The patch of DNA-directed RNA polymerase subunit Rpo5 that this nanobody covers takes in a helix, the loop that follows it and several neighbouring strands. It mixes exposed leucines and aromatic rings with polar and charged side chains.

The target sequence: MKIDIQQHDLVPKHEVISESEKELLQQNSDFDINDLPKIKINDPVVKELAKSHNISAGDVLKITRNSKTAGEFISYRIIIEG

The starting nanobody: QLQLVESGGGLVQPGGSLRLSCEASGFTVSSYTMGWYRQAPGKQRELVAFIQRSGKAAYADSVKGRFTISRDNAKNTVYLQMNSLRPEDTAIYYCAAWFRLGGELVSYWGKGTPVTVSS

Predicted structure:
Amino acid sequence: MKIDIQQHDLVPKHEVISESEKELLQQNSDFDINDLPKIKINDPVVKELAKSHNISAGDVLKITRNSKTAGEFISYRIIIEG
Amino acid sequence: QLQLVESGGGLVQPGGSLRLSCEASGFTVSSYTMGWYRQAPGKQRELVAFIQRSGKAAYADSVKGRFTISRDNAKNTVYLQMNSLRPEDTAIYYCAAWFRLGGELVSYWGKGTPVTVSS
Repeated sequence: MKIDIQQHDLVPKHEVISESEKELLQQNSDFDINDLPKIKINDPVVKELAKSHNISAGDVLKITRNSKTAGEFISYRIIIEG
Repeated sequence: QLQLVESGGGLVQPGGSLRLSCEASGFTVSSYTMGWYRQAPGKQRELVAFIQRSGKAAYADSVKGRFTISRDNAKNTVYLQMNSLRPEDTAIYYCAAWFRLGGELVSYWGKGTPVTVSS
């Protein structure tokens, strides 16, 4: 079994958005940033990101996925202490 | 079937202007927050501007006063008017729609339209 390099694009990418982008998102009155799905600061994904970034509760993760049929899409999660 | 098709990108000199268009199918643009993201090589894709269902717009500080987002509901199209362009604005620009699916906020994107600002 082998996963070819093109399928590697289906592995989700996790990034912490900048404070300025978070502030911009917060200006949107069509949703409340506090209603985003939560991820705990001790989650293995968050711990991995913390090796190269300063991460605190309240930071927002951007999860980017690629689909051959649906194109690219992003979901957001807010980091909480637990 | 949902589709977003961006157009209007190109090569332009610093100080110039471009108008990007995003034609949507499969949903009504006025029913969702619509936005523009951009991604320069090697950088995180970043939110540039959005327009809420009410028609109210917001902008990243780096583009405020130079870019204007708008929509034409009759054409189901969102626009980004980019004025006073700078080399730092060079990027692929993506139109996006924000959906709520199962309590998650998900942005769906088109394939993008490249903008190059260069002397």

The nanobody's CDR1 and CDR2 loops meet the target's loop, CDR3 reaches along a strand, and the framework leans on both helix and strands. Each step mutates the template, meaning the best nanobody so far. All structures and shifts in binding here come from computation, not experiment.

Problem: Binder Arg100, in CDR3, only grazes target Phe31 and Asp32. What does R100L do?

Solution: Predicted binding holds level, and the template stays. Leucine finds no steady partner, suggesting that this position contributes little.

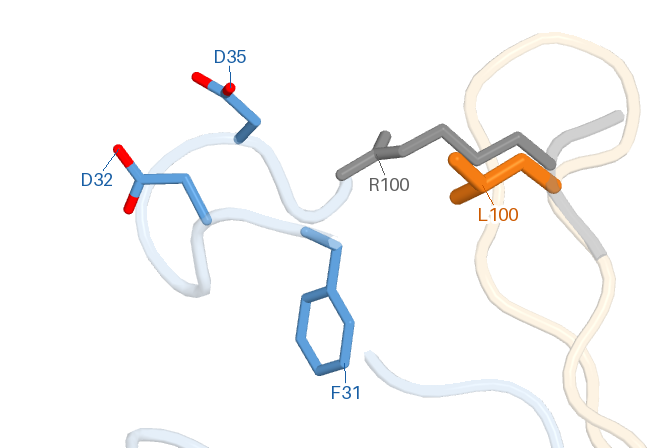
R100L, with the old side chain in gray, the new one in orange, and target Phe31, Asp32 and Asp35 in blue. These views use one predicted model apiece and draw its polar contacts as dashes; only those that persist from model to model count as bonds in the text.

Problem: In CDR2, Gln52 rests against target Asn28 and Ser29, hydrogen-bonding to the serine's side chain and backbone. Gly102 in CDR3 has no lasting contact. How does Q52R/G102R fare?

Solution: The pair brings a predicted loss and is dropped. Neither arginine can be placed reliably. Disrupted bonds to target Ser29 are a plausible cause, but either mutation could be responsible.

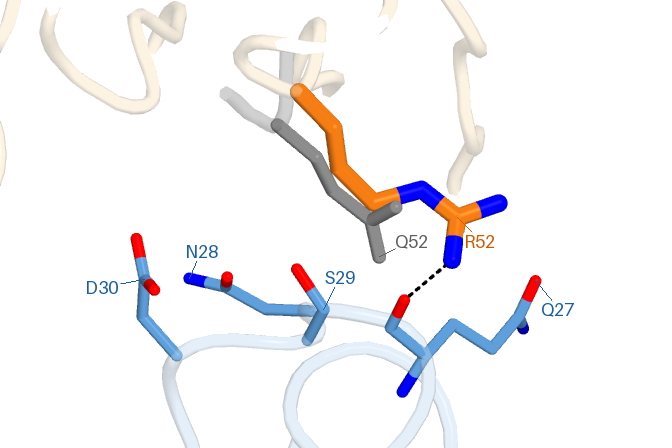
Q52R beside target Gln27, Asn28, Ser29 and Asp30.

Problem: CDR3's Trp98 lies against target Leu25, Asn28 and Phe31, while binder Glu104 touches target Pro37 and forms a salt bridge with Arg77. What follows from W98Q/E104V?

Solution: Neither a gain nor a loss is predicted, so the template stands. Glutamine hydrogen-bonds to target Asn28, and valine keeps the Pro37 contact without the salt bridge. New hydrogen bonds, here and elsewhere, may offset what is given up.

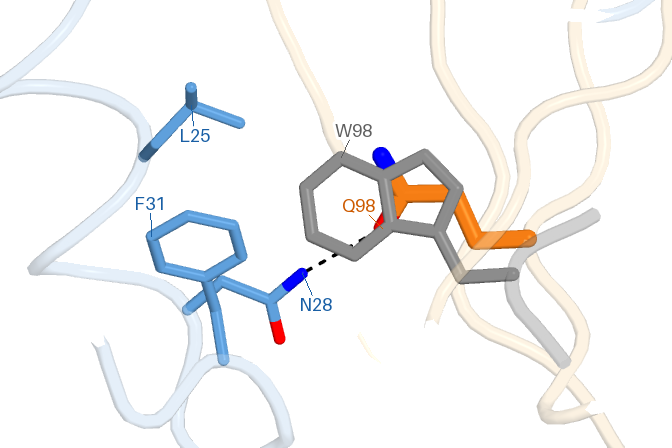
W98Q with target Leu25, Asn28 and Phe31.

Problem: Gly103 in CDR3 sits at the fringe of target Asp35 and Pro37. Does G103S matter?

Solution: The prediction hardly moves, and glycine stays. Serine is just as loosely engaged, so its hydroxyl probably adds little.

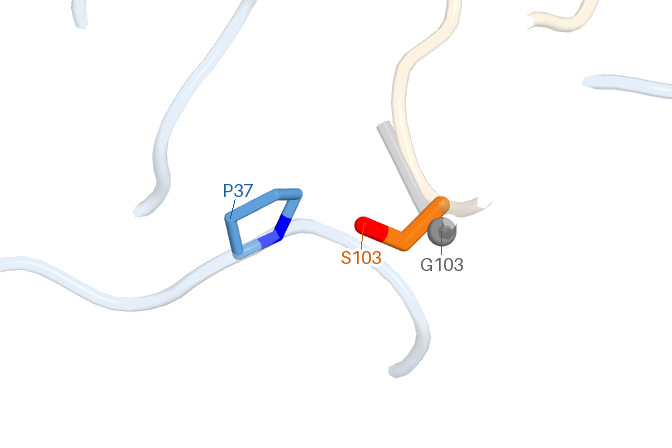
G103S near target Pro37.

Problem: What if E104P replaces the binder glutamate that touches target Pro37 and pairs with Arg77?

Solution: Computed binding is about the same, leaving the template as it is. Proline settles against target Phe31, Leu36 and Tyr76, and this nonpolar contact may compensate for the missing salt bridge.

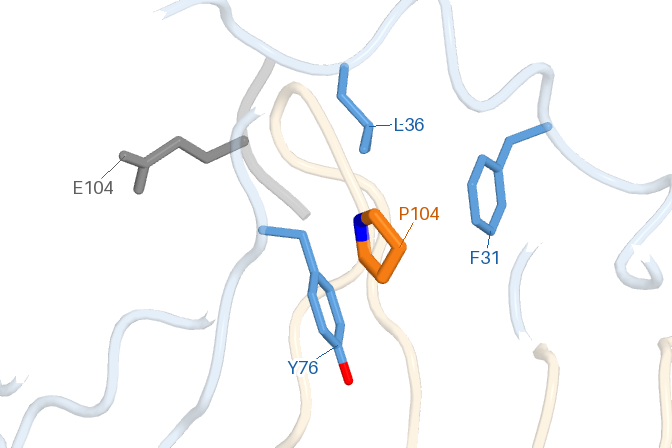
E104P with target Phe31, Leu36 and Tyr76, the old binder overlaid on the new pose.

Problem: E104D keeps the charge of that same glutamate, next to target Pro37 and Arg77, but shortens it by one carbon. What happens?

Solution: The result is a predicted gain, and E104D enters the template. Aspartate retains the salt bridge to target Arg77 and lets go of Pro37. Since earlier steps shed the bridge at no net cost, the contacts alone don't explain this. Perhaps a shorter side chain sacrifices less freedom to form it.

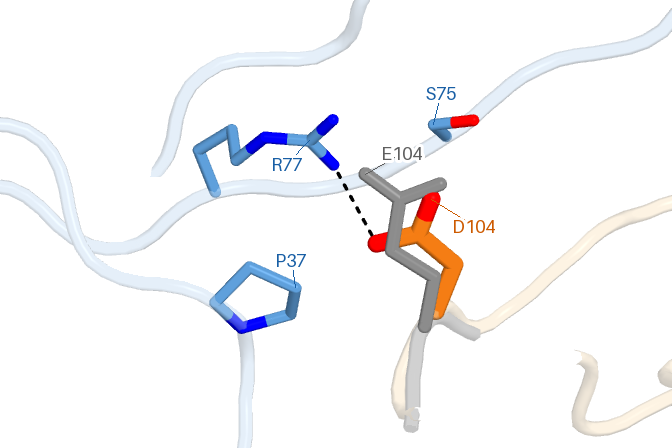
E104D with target Pro37, Ser75 and Arg77.

Problem: Next door, binder Gly103 still only skims target Asp35 and Pro37. How does G103P play out?

Solution: A predicted loss rules it out. The contacts are unchanged and offer no explanation. As serine was tolerated on the earlier template, proline's ring may be restricting the backbone shape of CDR3.

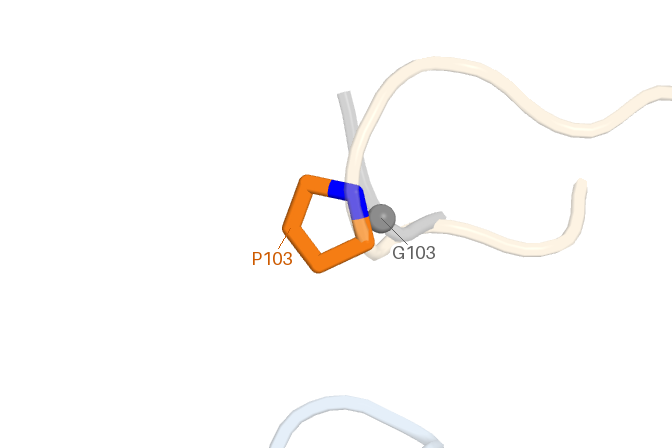
G103P, with no target residue near enough to be drawn.

Problem: Arg53 in CDR2 holds target Asp30 through a salt bridge, close packing and a hydrogen bond from its own backbone. What is the effect of R53N?

Solution: This step gives a predicted loss, so arginine remains. Asparagine scarcely reaches target Asp30, probably because it is too short and has no positive charge to attract the carboxylate.

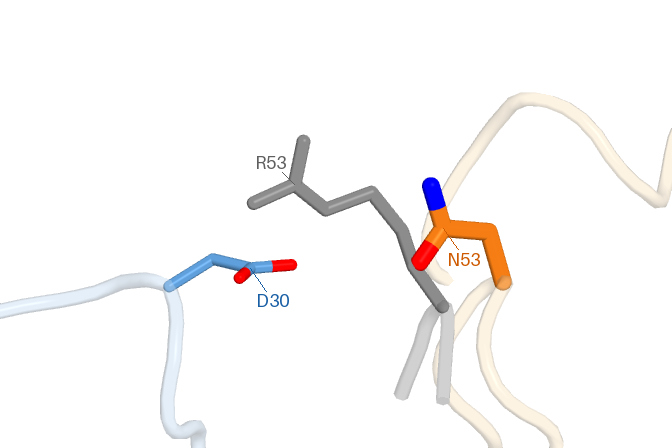
R53N opposite target Asp30.

Problem: Along CDR3, Leu105 now contacts target Phe31 and Tyr76, and binder Val106 meets target Phe73. Where does L105P/V106I lead?

Solution: It leads to a predicted loss, and neither mutation is kept. Isoleucine spreads across target Phe73, Ile74 and Ser75, but proline makes only glancing contacts. Removing leucine from two aromatic rings is a likely cost, though this step doesn't isolate it.

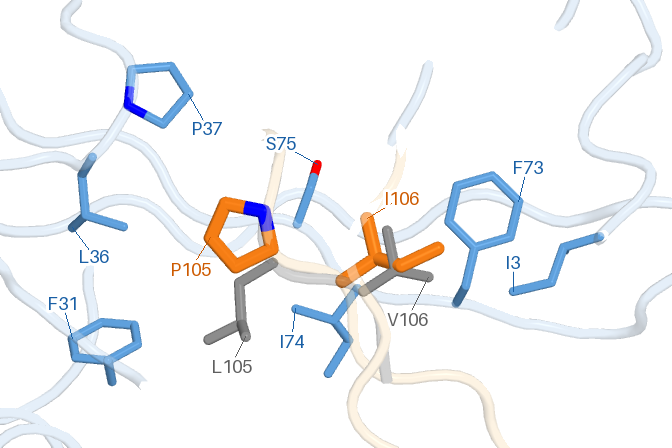
L105P/V106I among target Phe31, Leu36, Pro37, Phe73, Ile74 and Ser75.

Problem: Binder Gln52 fits against target Asn28, Ser29 and Asp30, with its hydrogen bonds to Ser29 in place. What does Q52Y bring?

Solution: The predicted loss is large, and the template keeps glutamine. Tyrosine's position is too uncertain to read contacts from. A bulky, rigid ring presumably cannot reproduce the amide's bonds to this loop.

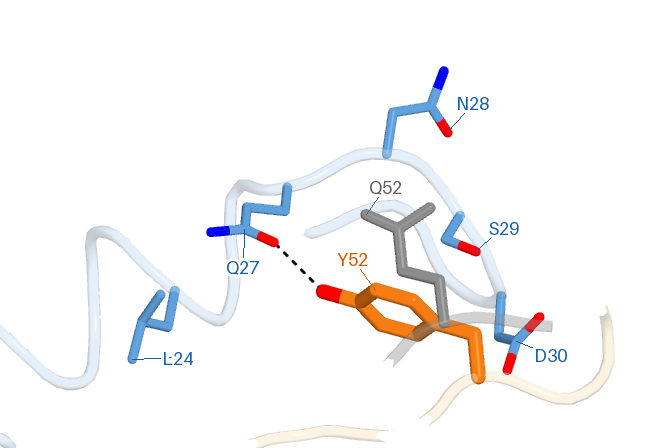
Q52Y with target Leu24, Gln27, Asn28, Ser29 and Asp30.

Problem: Binder Val106 leans on target Phe73. How does the interface respond to V106E?

Solution: Glutamate produces a predicted loss and is discarded. It touches target Ser75 instead of Phe73, which suggests that a charged group is a poor substitute for nonpolar contact with the ring.

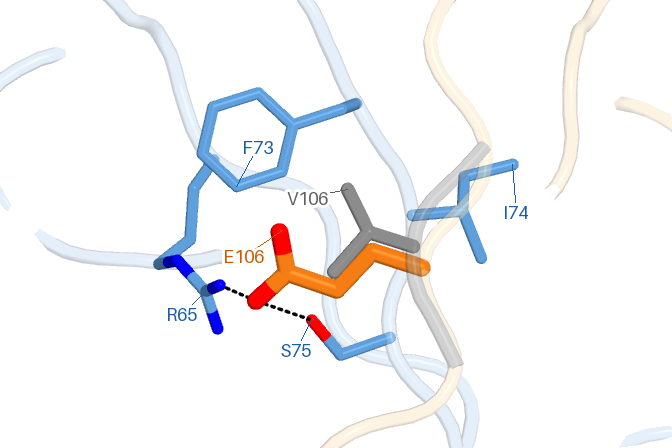
V106E near target Arg65, Phe73, Ile74 and Ser75.

Problem: CDR2's Phe50 covers target Leu24, Gln27 and Asn28 at the end of the helix, and binder Arg53 pairs with target Asp30. What comes of F50Q/R53K?

Solution: The modelled outcome is a draw, so the template is unchanged. Glutamine hydrogen-bonds to target Asn28. Lysine keeps the packing and backbone bond to target Asp30 without the salt bridge, hinting that a long, positive side chain may be enough.

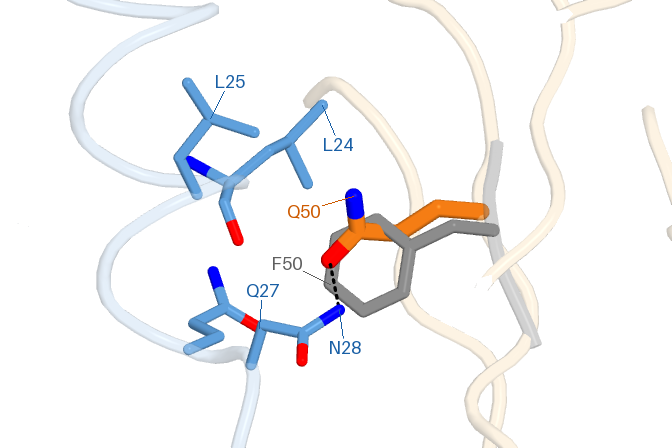
F50Q against target Leu24, Leu25, Gln27 and Asn28.

Problem: F50Y adds a hydroxyl to the binder ring that lies over target Leu24, Gln27 and Asn28. Does it make a difference?

Solution: Tyrosine earns a predicted gain and joins the template. It still presses against target Leu24 and Asn28 and now hydrogen-bonds to their backbones. Adding polar bonds while keeping the ring may help, although other contacts shift too: binder Tyr37 switches its hydrogen bond from target Tyr76 to Glu21.

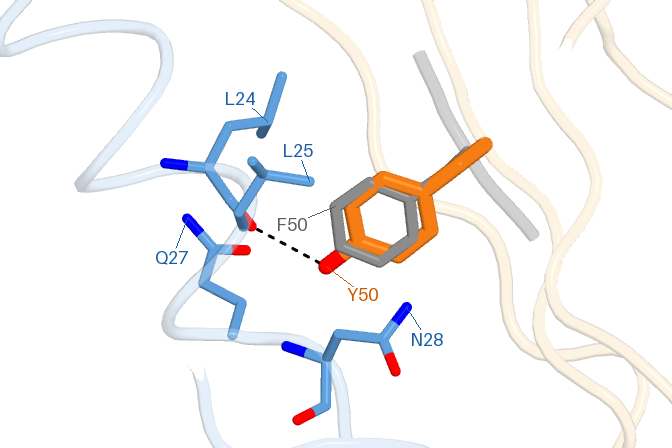
F50Y against target Leu24, Leu25, Gln27 and Asn28.

Problem: With binder Tyr50 touching and bonded to target Leu24 and Asn28, what does Y50M change?

Solution: Predicted binding is essentially unaltered, and tyrosine stays. Methionine nestles against target Leu24 and Leu25 without those hydrogen bonds. They appear to be replaceable, perhaps by a flexible nonpolar chain that fits the two leucines.

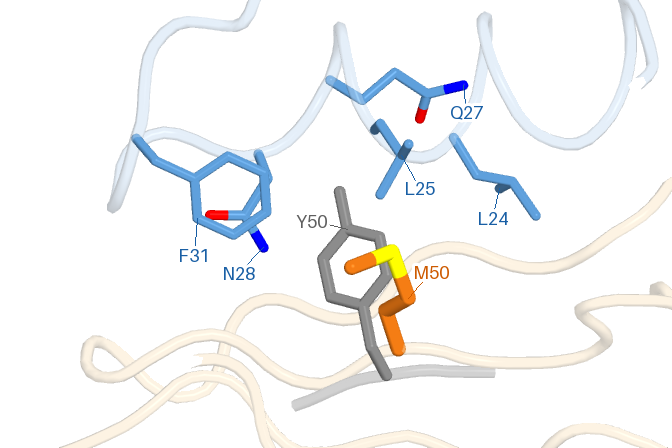
Y50M with target Leu24, Leu25, Gln27, Asn28 and Phe31.

Problem: Ala58 in CDR2 just brushes target Leu24 and Gln27. Ser107 in CDR3 pairs backbone to backbone with target Ile74, and both touches and hydrogen-bonds to Tyr76. How does A58T/S107L turn out?

Solution: Together they yield a predicted gain and become part of the template. Threonine sits against target Gln27. Leucine preserves the backbone bond and lies against target Ile74 and Tyr76, while binder Trp98 now hydrogen-bonds to that tyrosine. Fuller packing is the likely benefit, but the credit can't be assigned to either mutation alone.

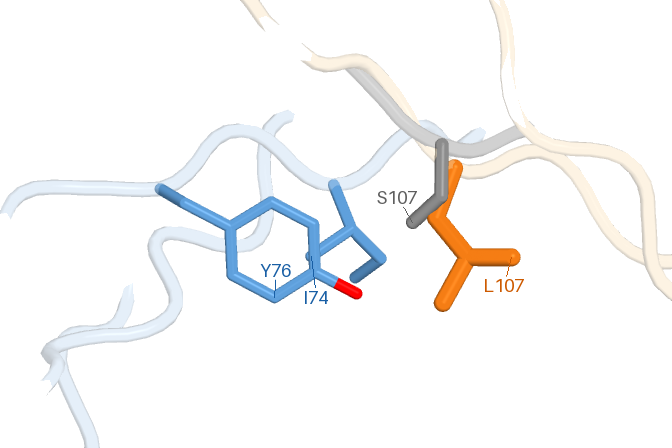
S107L beside target Ile74 and Tyr76.

Problem: Binder Gln52 now contacts target Asn28 and Asp30 and still hydrogen-bonds to Ser29. What about Q52H?

Solution: Histidine causes a large predicted loss and is not adopted. Its placement is unreliable, so the reason is a guess: although it can form hydrogen bonds, its ring may not match glutamine's reach and geometry.

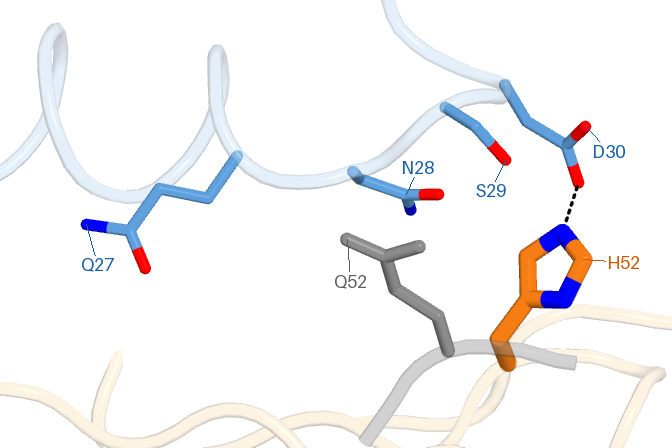
Q52H beside target Gln27, Asn28, Ser29 and Asp30.

The best design overall carries F50Y/A58T/E104D/S107L. It shows a large predicted gain over the start, with moderate confidence in the modelled interface.

Its sequence: QLQLVESGGGLVQPGGSLRLSCEASGFTVSSYTMGWYRQAPGKQRELVAYIQRSGKATYADSVKGRFTISRDNAKNTVYLQMNSLRPEDTAIYYCAAWFRLGGDLVLYWGKGTPVTVSS

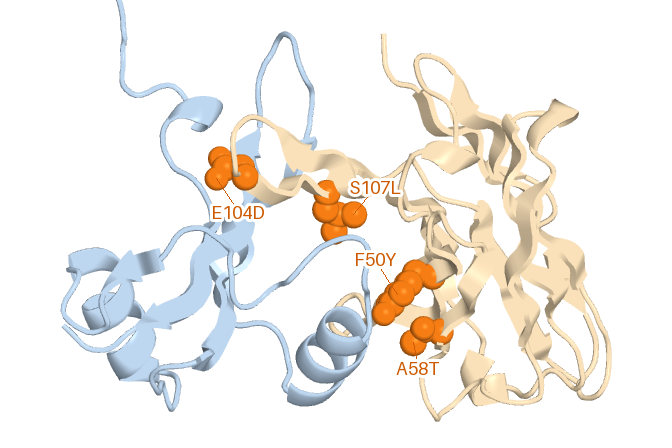
The final complex, with the target in pale blue, the binder in pale orange and the mutated side chains as orange spheres.

So what does Rpo5 want from a binder? At the target loop from Asn28 to Asp30, the predictions favor specific polar partners: glutamine at binder position 52 for Ser29, and a long, positive side chain at 53 for Asp30. Binder Thr33 also bonds to this loop, though it is never varied. Over the helix, they favor tyrosine or methionine at binder position 50, supported by the unchanged framework residues Tyr37 and Leu47.

Along the strands, the predictions favor aspartate at binder position 104 facing target Arg77, followed by a nonpolar run. Binder Leu105, Val106 and Leu107 cover target Phe31, Leu36, Phe73, Ile74 and Tyr76, with the evidence for Leu107 shared with binder Thr58. The binder changes to avoid, on these predictions, are a ring in place of Gln52, a short neutral side chain at 53, a negative charge at 106, and proline at 103 or, less certainly, at 105.